Q: A glutamine on one of the target's helices meets a cluster of residues from the starting binder. What are these two molecules?

A: The target is a CZB domain-containing protein from Kluyvera, possibly just one domain of it, and the binder is a nanobody. Structures and binding effects here are model predictions, so experiments could tell a different story.

Target sequence: MAWRERWLTALRENRGHDFDITQVSSDAVCQVGKWIYNEGASFANYPEYEHFRILHAKFHQCAGNIVALHQKGHFLDAFAAVSNDLMPLSEEVGLSLGALLEASQR

Starting nanobody: QVQLQESGGGLVQPGGSLRLSCAASGRTSSFTAYGWFRQAPGKGREFVASIFVAVGSTDYTDSVKGRFTISRDNAKNTMYLQMNNLKPEDTATYYCARGEFLGFFGGEEDYDHWGQGTQVTVSS

Here is the predicted structure of the unmutated complex.
């Protein structure tokens, strides 16, 4: 989970201001988001597609909230949210993508 | 522990083709992406292409679209960059990279592991 360690390291080193909240919060600018709103839109007839899109959006919103907390000096809340909120959401996002891919092969 | 090894670089004439390979070790996840970056002498390292493993989604910098194709052999955990219609401006050291990410940082900061590089020289 190298991305988790990068996040924790950046926050631990008080580099929360290096993150762009608008970019981090957006579900459309990362490579997964680009797929969702372009090639992946061909999967829109599967209910698993919308479920995946919503979870991925929630994951980005959670990440943006964590950065915002850290930038306001709410360090303990930001660190707690990585473990309590962001990590479980990342697992749900991964499982929902797996479910979409499985459904698309039926 | 992720290790990346590039191969396939060399000297080629303008208009020619090369295929780069990147052999990777380590487990993949739903968030794994591979990328190719390049660095010409006197310039910073720039993004060339990426592939998102779970869905096979690809992205390319504008200057290589239609000429370069990134692909992956899932069974061998090997990524490829097919480079066609090569131009002198494609001359650079090409680096394979890997990350597990949703694109929070943008650019090369999203990648955690890097190969040593392979030289591509396009010369008359």
């Amino acid at each position: 989970m190298a991305w988790r360690e990068r996040w924790l390291t950046a926050l631990r080193e008080n580099r929360g201001h290096d993150f762009d909240i608008t970019q981090v919060s957006s579900d459309a600018v990362c490579q997964v988001g680009k797929w969702i709103y372009n090639e992946g839109a061909s999967f829109a007839n599967y209910p698993e597609y919308e479920h995946f899109r919503i979870l991925h959006a929630k994951f980005h919103q959670c990440a943006g909230n964590i950065v915002a907390l850290h930038q306001k000096g709410h360090f303990l809340d930001a660190f707690a949210a990585v473990s309590n909120d962001l990590m479980p959401l990342s697992e749900e996002v991964g499982l929902s993508l797996g479910a979409l891919l499985e459904a698309s092969q039926r | 522990q992720v290790q990346l090894q590039e191969s396939g670089g060399g000297l080629v004439q303008p208009g020619g083709s090369l295929r780069l390979s990147c052999a990777a070790s380590g487990r993949t996840s739903s968030f794994t992406a591979y990328g190719w970056f390049r660095q010409a002498p006197g310039k910073g390292r720039e993004f060339v292409a990426s592939i998102f493993v779970a869905v096979g989604s690809t992205d390319y910098t504008d200057s290589v679209k239609g000429r370069f194709t990134i692909s992956r052999d899932n069974a061998k955990n090997t990524m490829y960059l097919q480079m066609n219609n090569l131009k002198p401006e494609d001359t650079a050291t090409y680096y394979c990279a890997r990350g597990e990410f949703l694109g929070f940082f943008g650019g090369e900061e999203d990648y955690d592991h890097w190969g040593q590089g392979t030289q591509v020289t396009v010369s008359s």

Numbering runs sequentially along each chain, without an antibody scheme. The glutamine is target Gln31, contacted by CDR2. Every substitution is in the nanobody, and each candidate is compared with the parent, the best design so far.

Q: Ser30 in CDR1 grazes target Gly94 and Leu97, while Glu100 and Glu109 in CDR3 brush target Arg6. Would p.Ser30Arg/p.Glu100Asp/p.Glu109Asp make the binder better?

A: Probably, yes, and it becomes the parent. Arg30 packs on target Gly98, and Asp109 makes a backbone hydrogen bond with target Arg6. Either may help, but their effects cannot be separated.

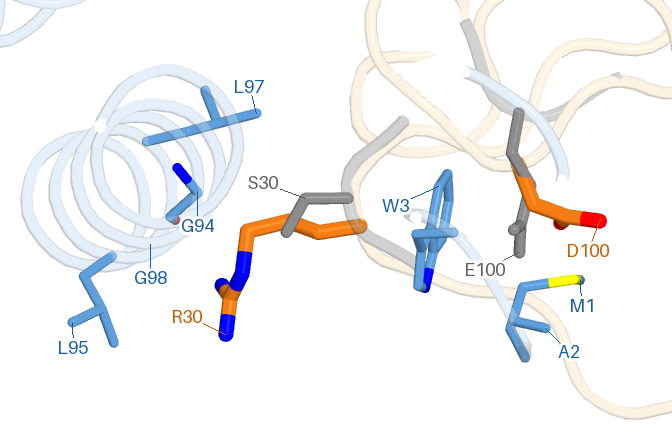
Substitutions p.Ser30Arg/p.Glu100Asp near target Trp3 and Gly98, with old side chains gray, new ones orange and target residues blue. In every panel, a dashed line is a polar contact in that particular model; only those that persist from model to model count as bonds in the text.

Q: Phe31 rests on target Val93 and Gly94, Asp100 grazes target Trp3, and Gly103 brushes target Cys30 and His60. Is p.Phe31His/p.Asp100Glu/p.Gly103Ile tighter, looser or the same?

A: Looser, by prediction. His31 hydrogen-bonds to the backbone of target Gly94 but leaves Val93, and Ile103 packs on target Trp3. The new contacts may not repay the lost hydrophobic packing.

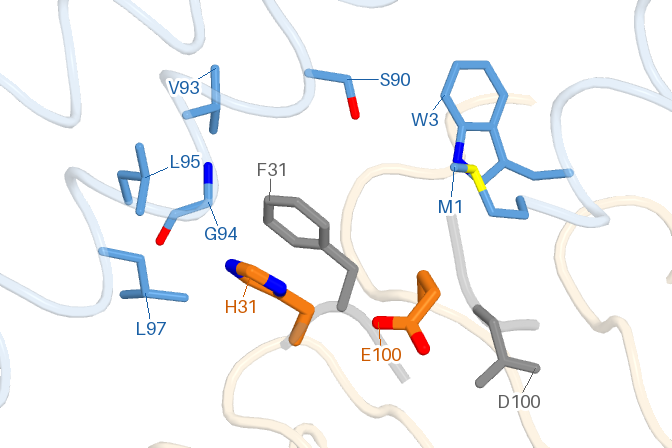
Substitutions p.Phe31His/p.Asp100Glu near target Trp3, Val93 and Gly94.

Q: In CDR3, Phe104 packs against target Trp7, Val24 and Ala63, Phe105 against target Trp7, Ala10 and Phe19, and Gly107 has no steady partner. True or false: p.Phe104Asn/p.Phe105Leu/p.Gly107Arg would cost binding.

A: False; predicted binding improves greatly, and this becomes the parent. The pose shifts: Leu105 and Asp59 pack on target Gln31, and Ser57 gains a hydrogen bond to it. Arg107 lies against target Arg6 despite their like charges. Giving up the aromatic contacts may allow a better seat around the glutamine.

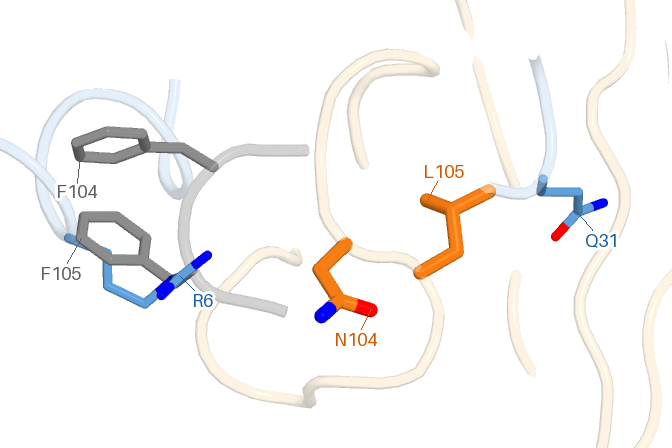
Substitutions p.Phe104Asn/p.Phe105Leu near target Arg6 and Gln31, with the old binder laid onto the new pose.

Q: Arg30 contacts target Gly98, Val55 target Trp35, and Arg107 target Arg6. Would p.Arg30Ser/p.Val55Thr/p.Arg107Tyr be an improvement?

A: Probably not; it looks far worse, with no reliable placement. Threonine puts a hydroxyl where valine offers the tryptophan a methyl, a possible cost, but either lost arginine could also matter.

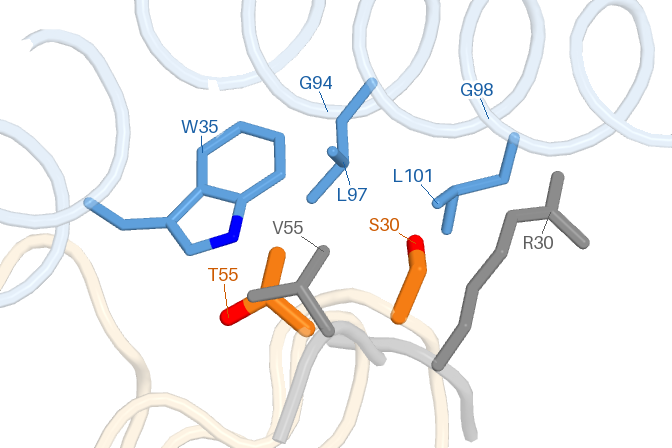
Substitutions p.Arg30Ser/p.Val55Thr near target Trp35 and Gly98.

Q: Val55 and Arg107 have those same partners, and Asp109 now grazes target Ala2 and Arg6. What is the verdict on p.Val55Thr/p.Arg107Phe/p.Asp109Glu?

A: Much looser in the model, again without a dependable pose. This candidate and the previous one share Thr55 and an aromatic residue at 107, so both changes are suspects.

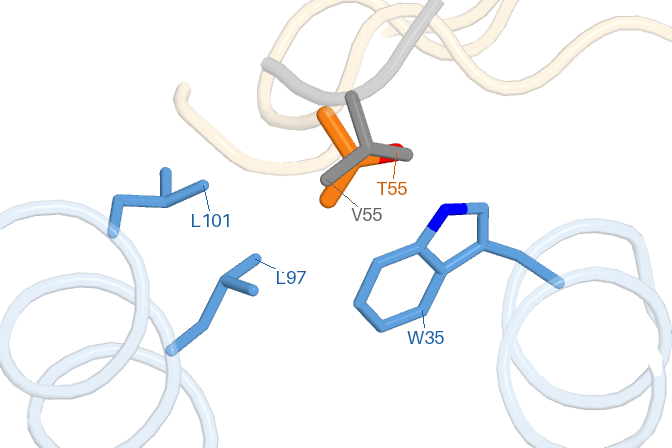
Substitution p.Val55Thr near target Trp35, Leu97 and Leu101.

Q: Leu102 nestles among target Trp3, Phe59, Ser90 and Val93. Gly103 brushes target Trp3, and Tyr111 target Ala2. True or false: p.Leu102Ile/p.Gly103Ala/p.Tyr111Val would lose binding.

A: True; the predicted loss is large. Ile102 keeps the same neighbors, but hydrogen bonds disappear between Ser57 and target Gln31 and between Asp100 and target Trp3. Branching near the backbone, or losing glycine's flexibility, may reshape CDR3.

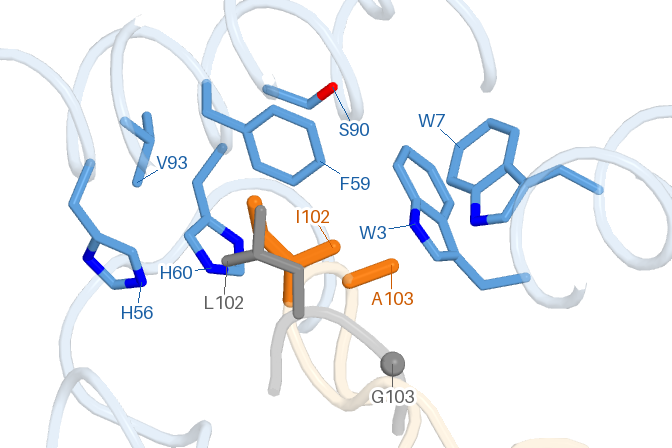
Substitutions p.Leu102Ile/p.Gly103Ala near target Trp3, Phe59 and Val93.

Q: Ser50 in CDR2 hydrogen-bonds to target Gln31. Would p.Ser50His improve the binder?

A: Probably not; it looks far worse, and the model cannot place it confidently. This substitution stands alone, so the position matters. A ring is probably too bulky to reproduce the small hydroxyl's hydrogen bond.

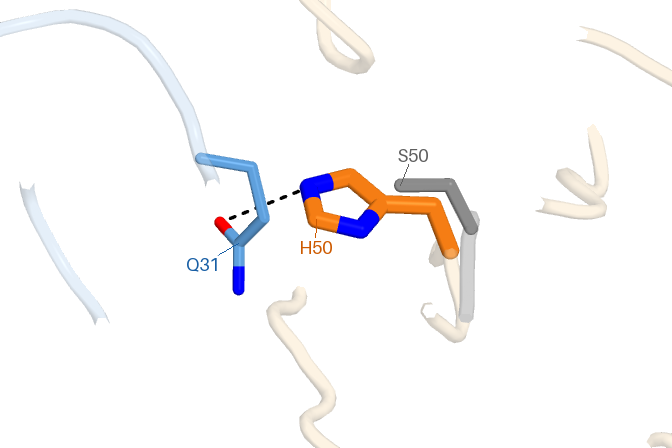
Substitution p.Ser50His beside target Gln31.

Q: Leu105 leans on target Gln31, Gly106 has no lasting contact, and Arg107 meets target Arg6. Tighter, looser or the same for p.Leu105Phe/p.Gly106Asn/p.Arg107Trp?

A: Looser, as modelled. The pose moves, taking Phe105 to a patch including target Val24, Val29 and His60, and Trp107 to target Asp18. Ser57 loses a hydrogen bond to target Gln31 and Asp59 its packing there, suggesting that the rings draw the binder from its better seat.

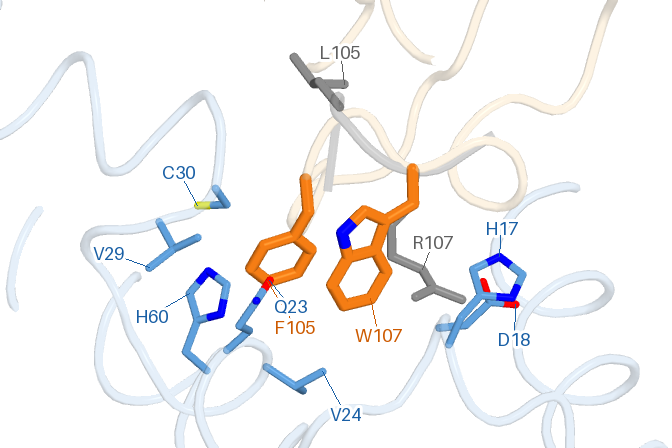
Substitutions p.Leu105Phe/p.Arg107Trp near target Asp18, Val24 and His60, with the old binder laid onto the new pose.

Q: Gly103 lightly touches target Trp3, Arg107 lies on target Arg6, and Asp109 grazes that arginine. True or false: p.Gly103Val/p.Arg107Trp/p.Asp109Gln would weaken binding.

A: True, and predicted binding falls sharply. In a shifted pose, Val103 packs on target Phe59 and His60, and Trp107 on target Phe19. The same Ser57 and Asp59 contacts with target Gln31 vanish, which may outweigh the added packing.

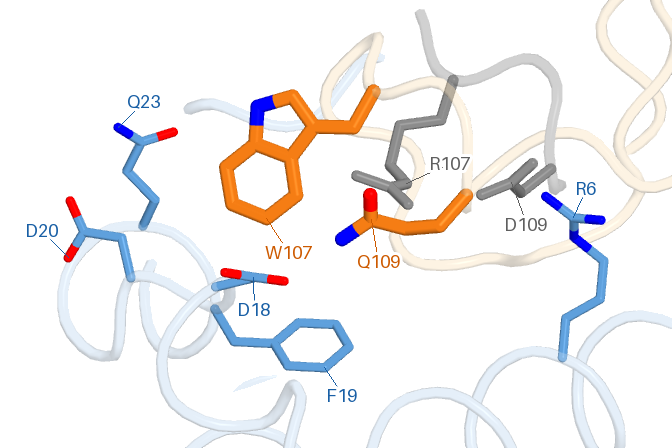
Substitutions p.Arg107Trp/p.Asp109Gln near target Arg6 and Phe19.

Q: Asp110 packs against target Trp3 and Arg6 and forms a salt bridge with the arginine. Would p.Asp110Glu make a better binder?

A: Probably not; it looks much worse. Glu110 keeps those contacts, and Asp109 adds a salt bridge to target Arg6, yet Ser57 loses a hydrogen bond to target Gln31. The extra methylene may nudge the binder out of register, though the local contacts do not explain so large a drop.

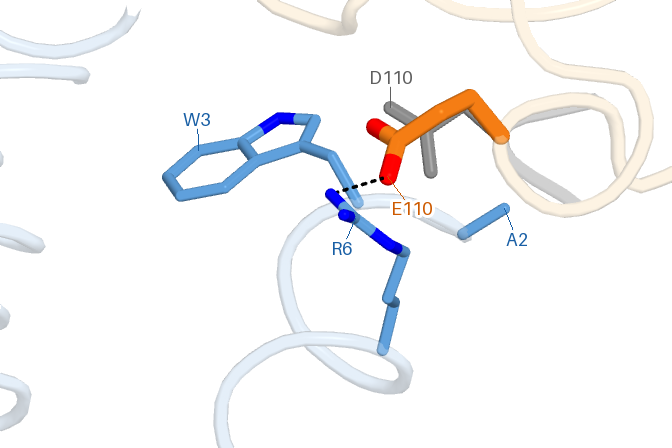
Substitution p.Asp110Glu near target Trp3 and Arg6.

Q: Phe52 in CDR2 packs on target Val32 and Leu97. What is the verdict on p.Phe52Leu?

A: Tighter, by prediction, and it becomes the parent. Leu52 packs on target Gln31 and Val32, and Ser50 gains a backbone hydrogen bond with that glutamine. A smaller hydrophobic side chain of this shape probably lets CDR2 settle closer.

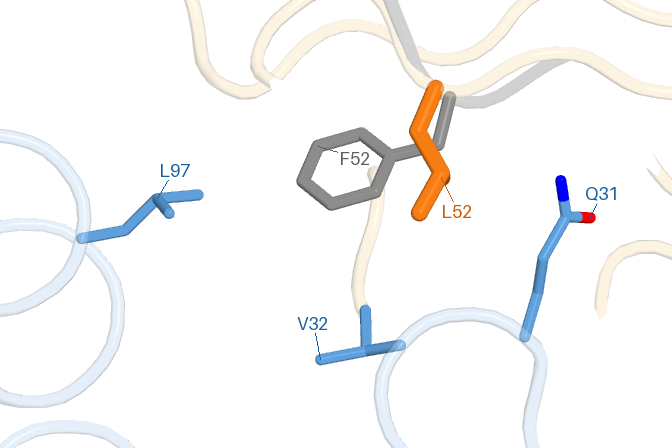
Substitution p.Phe52Leu near target Gln31, Val32 and Leu97.

Q: Ile51 brushes target Gln31. Asp100 packs on target Met1 and Trp3, hydrogen-bonding to the latter, and Asp110 pairs with target Arg6. True or false: p.Ile51Thr/p.Asp100Trp/p.Asp110Tyr would cost binding.

A: True; much predicted binding is lost. Trp100 packs on target Trp3, Phe59 and Ser90, while Tyr110 makes only glancing contacts. Aromatic bulk apparently cannot replace the aspartates' hydrogen bond and salt bridge.

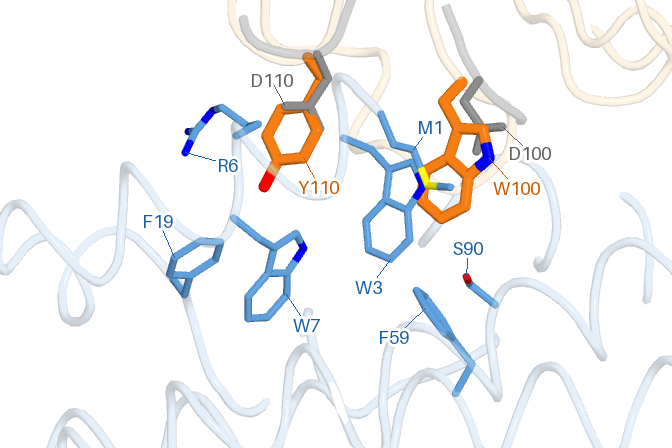
Substitutions p.Asp100Trp/p.Asp110Tyr near target Trp3, Arg6 and Phe59.

Q: Leu102 still sits among target Trp3, Phe59, Ser90 and Val93. Would p.Leu102Thr help?

A: Probably not; it looks far worse, and no trustworthy pose emerges. Shorter and more polar, threonine probably fills this largely hydrophobic patch poorly. Like isoleucine, it also branches close to the backbone.

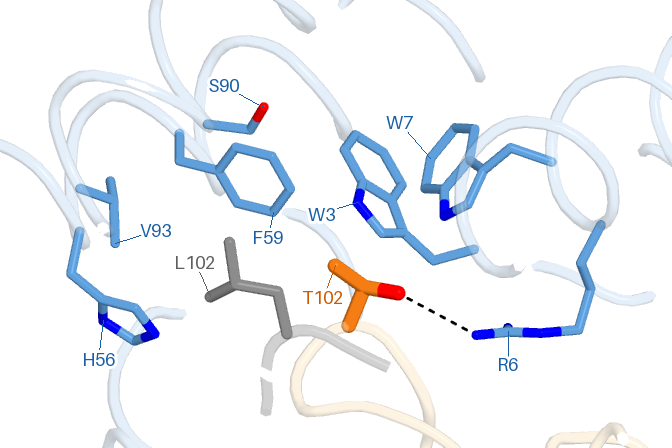
Substitution p.Leu102Thr near target Trp3, Phe59, Ser90 and Val93.

Q: Asp100 hydrogen-bonds to target Trp3, while Asn104 and Asp109 skim target Arg6. Is p.Asp100Glu/p.Asn104Gly/p.Asp109Glu tighter, looser or the same?

A: Far looser in the prediction. Glu100 keeps target Met1 but loses Trp3, the pose shifts, and Ser50 and Ser57 lose their backbone hydrogen bonds with target Gln31. Longer acids or a more flexible loop could be responsible.

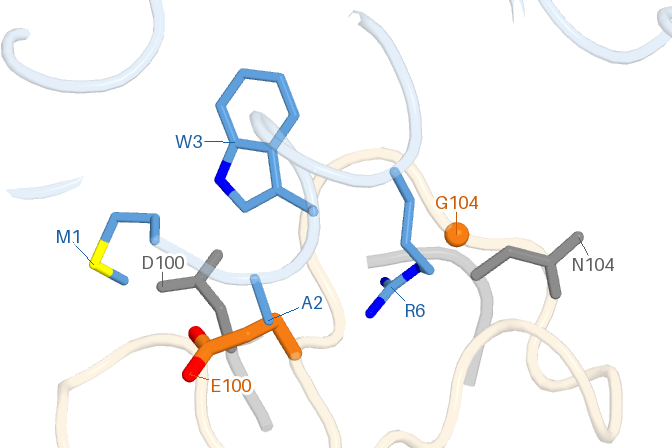
Substitutions p.Asp100Glu/p.Asn104Gly near target Met1, Trp3 and Arg6.

Q: Ser50 hydrogen-bonds to target Gln31, Ile51 grazes it, and Asp100 holds target Trp3. True or false: p.Ser50Glu/p.Ile51Pro/p.Asp100Thr would reduce binding.

A: True; the predicted loss is severe, leaving no credible pose. Glutamate may crowd the glutamine, proline may distort the strand, and threonine lacks aspartate's carboxylate, so no single cause stands out.

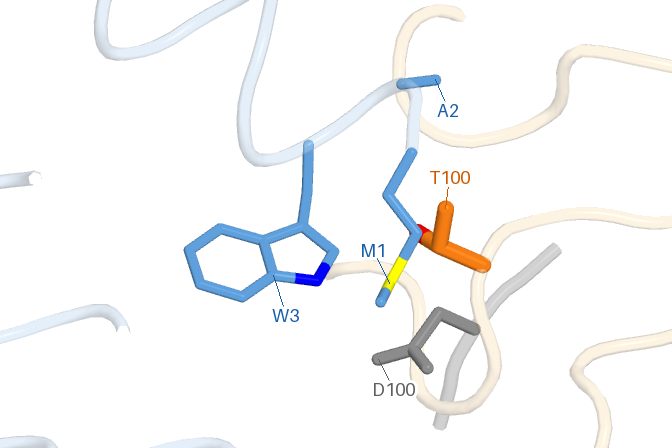
Substitution p.Asp100Thr near target Met1, Ala2 and Trp3, with the variant laid onto the earlier design's pose.

Q: Phe101 covers target Val32, Val93, Gly94 and Leu97. Leu105 touches target Gln31, and Asp110 pairs with target Arg6. Would p.Phe101Leu/p.Leu105Asn/p.Asp110Glu improve matters?

A: Probably not; it looks much worse. The pose shifts, Leu101 leaves the hydrophobic patch for target Gln31, and Asn105 makes only faint contacts. Lost packing is a plausible cost, but Glu110 is already unfavorable alone in the earlier parent.

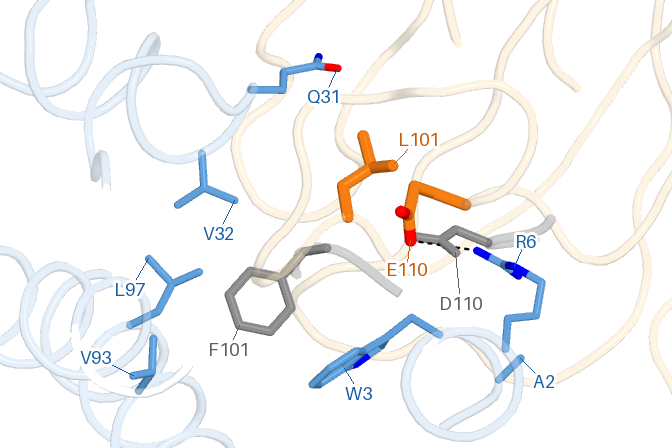
Substitutions p.Phe101Leu/p.Asp110Glu near target Arg6, Gln31, Val32 and Val93.

Q: Phe31 rests on target Gly94, Leu52 on target Gln31 and Val32, and Asp59 forms a salt bridge with target Lys34. What is the verdict on p.Phe31Leu/p.Leu52Gln/p.Asp59Trp?

A: Much looser, as computed, with its placement uncertain. Tryptophan cannot form that salt bridge, glutamine makes a hydrophobic contact polar, and leucine lacks the flat ring. Any of these could contribute.

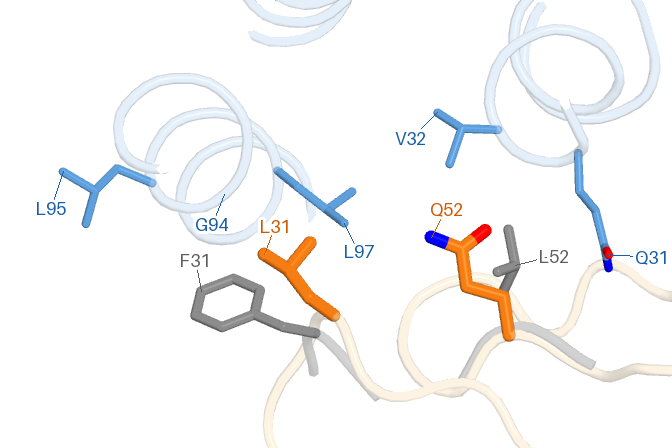
Substitutions p.Phe31Leu/p.Leu52Gln near target Gln31, Val32 and Gly94, with the variant laid onto the earlier design's pose.

Q: Ser50 and Leu52 both engage target Gln31, while Asp112 packs on target Met1 and Ala2 and hydrogen-bonds to the alanine's backbone. True or false: p.Ser50His/p.Leu52Ile/p.Asp112Asn would sacrifice binding.

A: True, and heavily in the model. His50 packs on the glutamine without hydrogen bonding, Ile52 only grazes it, and Asn112 keeps just the packing on target Ala2. Asp59 also loses its salt bridge with target Lys34, consistent with a bulky histidine displacing CDR2.

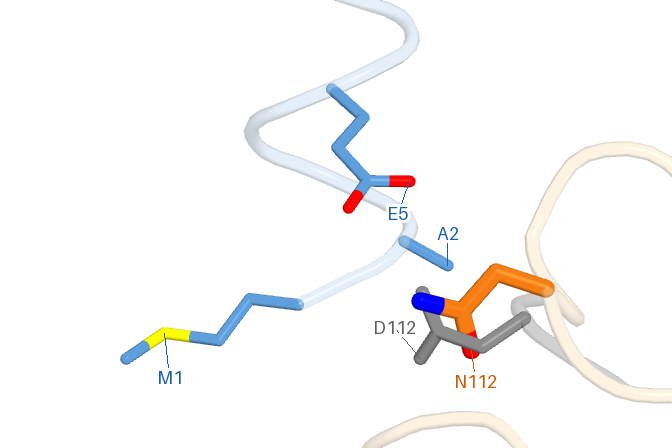
Substitution p.Asp112Asn near target Met1, Ala2 and Glu5.

Q: Ser50 hydrogen-bonds to target Gln31, and Asn104 and Asp109 lie lightly against target Arg6. Would p.Ser50Arg/p.Asn104Asp/p.Asp109Arg make the binder better?

A: Probably not; it looks far worse, without a convincing pose. Arg50 fits the pattern of larger residues faring badly there, though placing Arg109 near target Arg6 could add repulsion.

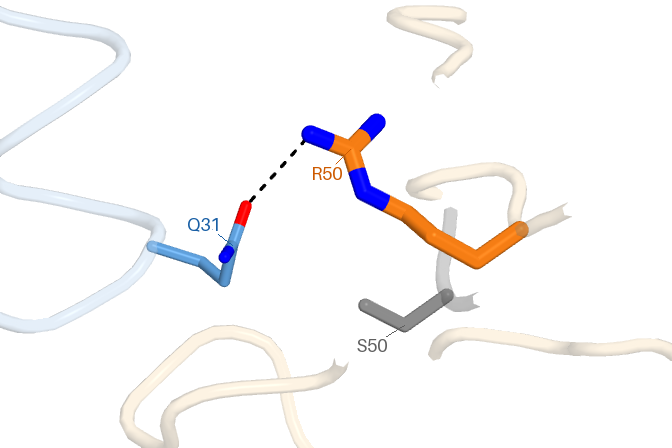
Substitution p.Ser50Arg beside target Gln31.

Q: Which design is best overall?

A: The p.Phe52Leu candidate, which also carries p.Ser30Arg/p.Glu100Asp/p.Phe104Asn/p.Phe105Leu/p.Gly107Arg/p.Glu109Asp. It is predicted to bind far better than the start, with a confidently modelled interface.

Final nanobody: QVQLQESGGGLVQPGGSLRLSCAASGRTSRFTAYGWFRQAPGKGREFVASILVAVGSTDYTDSVKGRFTISRDNAKNTMYLQMNNLKPEDTATYYCARGDFLGNLGREDDYDHWGQGTQVTVSS

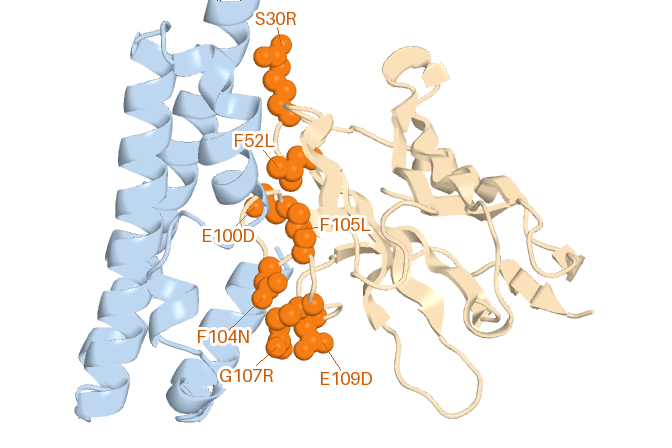
The final complex, with the target pale blue, the binder pale orange and side chains that differ from the start as orange spheres.

Q: What does this target want from a binder?

A: The predictions favor a close fit around target Gln31: small hydrogen-bonding serines at binder positions 50 and 57, leucine at 52, and Asp59 reaching target Lys34. They favor hydrophobic contact from Leu102 against target Trp3, Phe59 and Val93, supported by Phe101 on target Val32 and Leu97 and by Val55 on target Trp35. At the target's N-terminus they favor short acids, with Asp110 at Arg6, Asp100 at Trp3 and Asp112 at Ala2.

The clearest things to avoid, each unfavorable alone, are histidine at binder position 50, threonine at 102 and glutamate at 110. Evidence from combined substitutions also argues against replacing Gly103 or putting aromatic rings at 104, 105 and 107. Extra contacts elsewhere tend not to help predicted binding when the hold on target Gln31 loosens.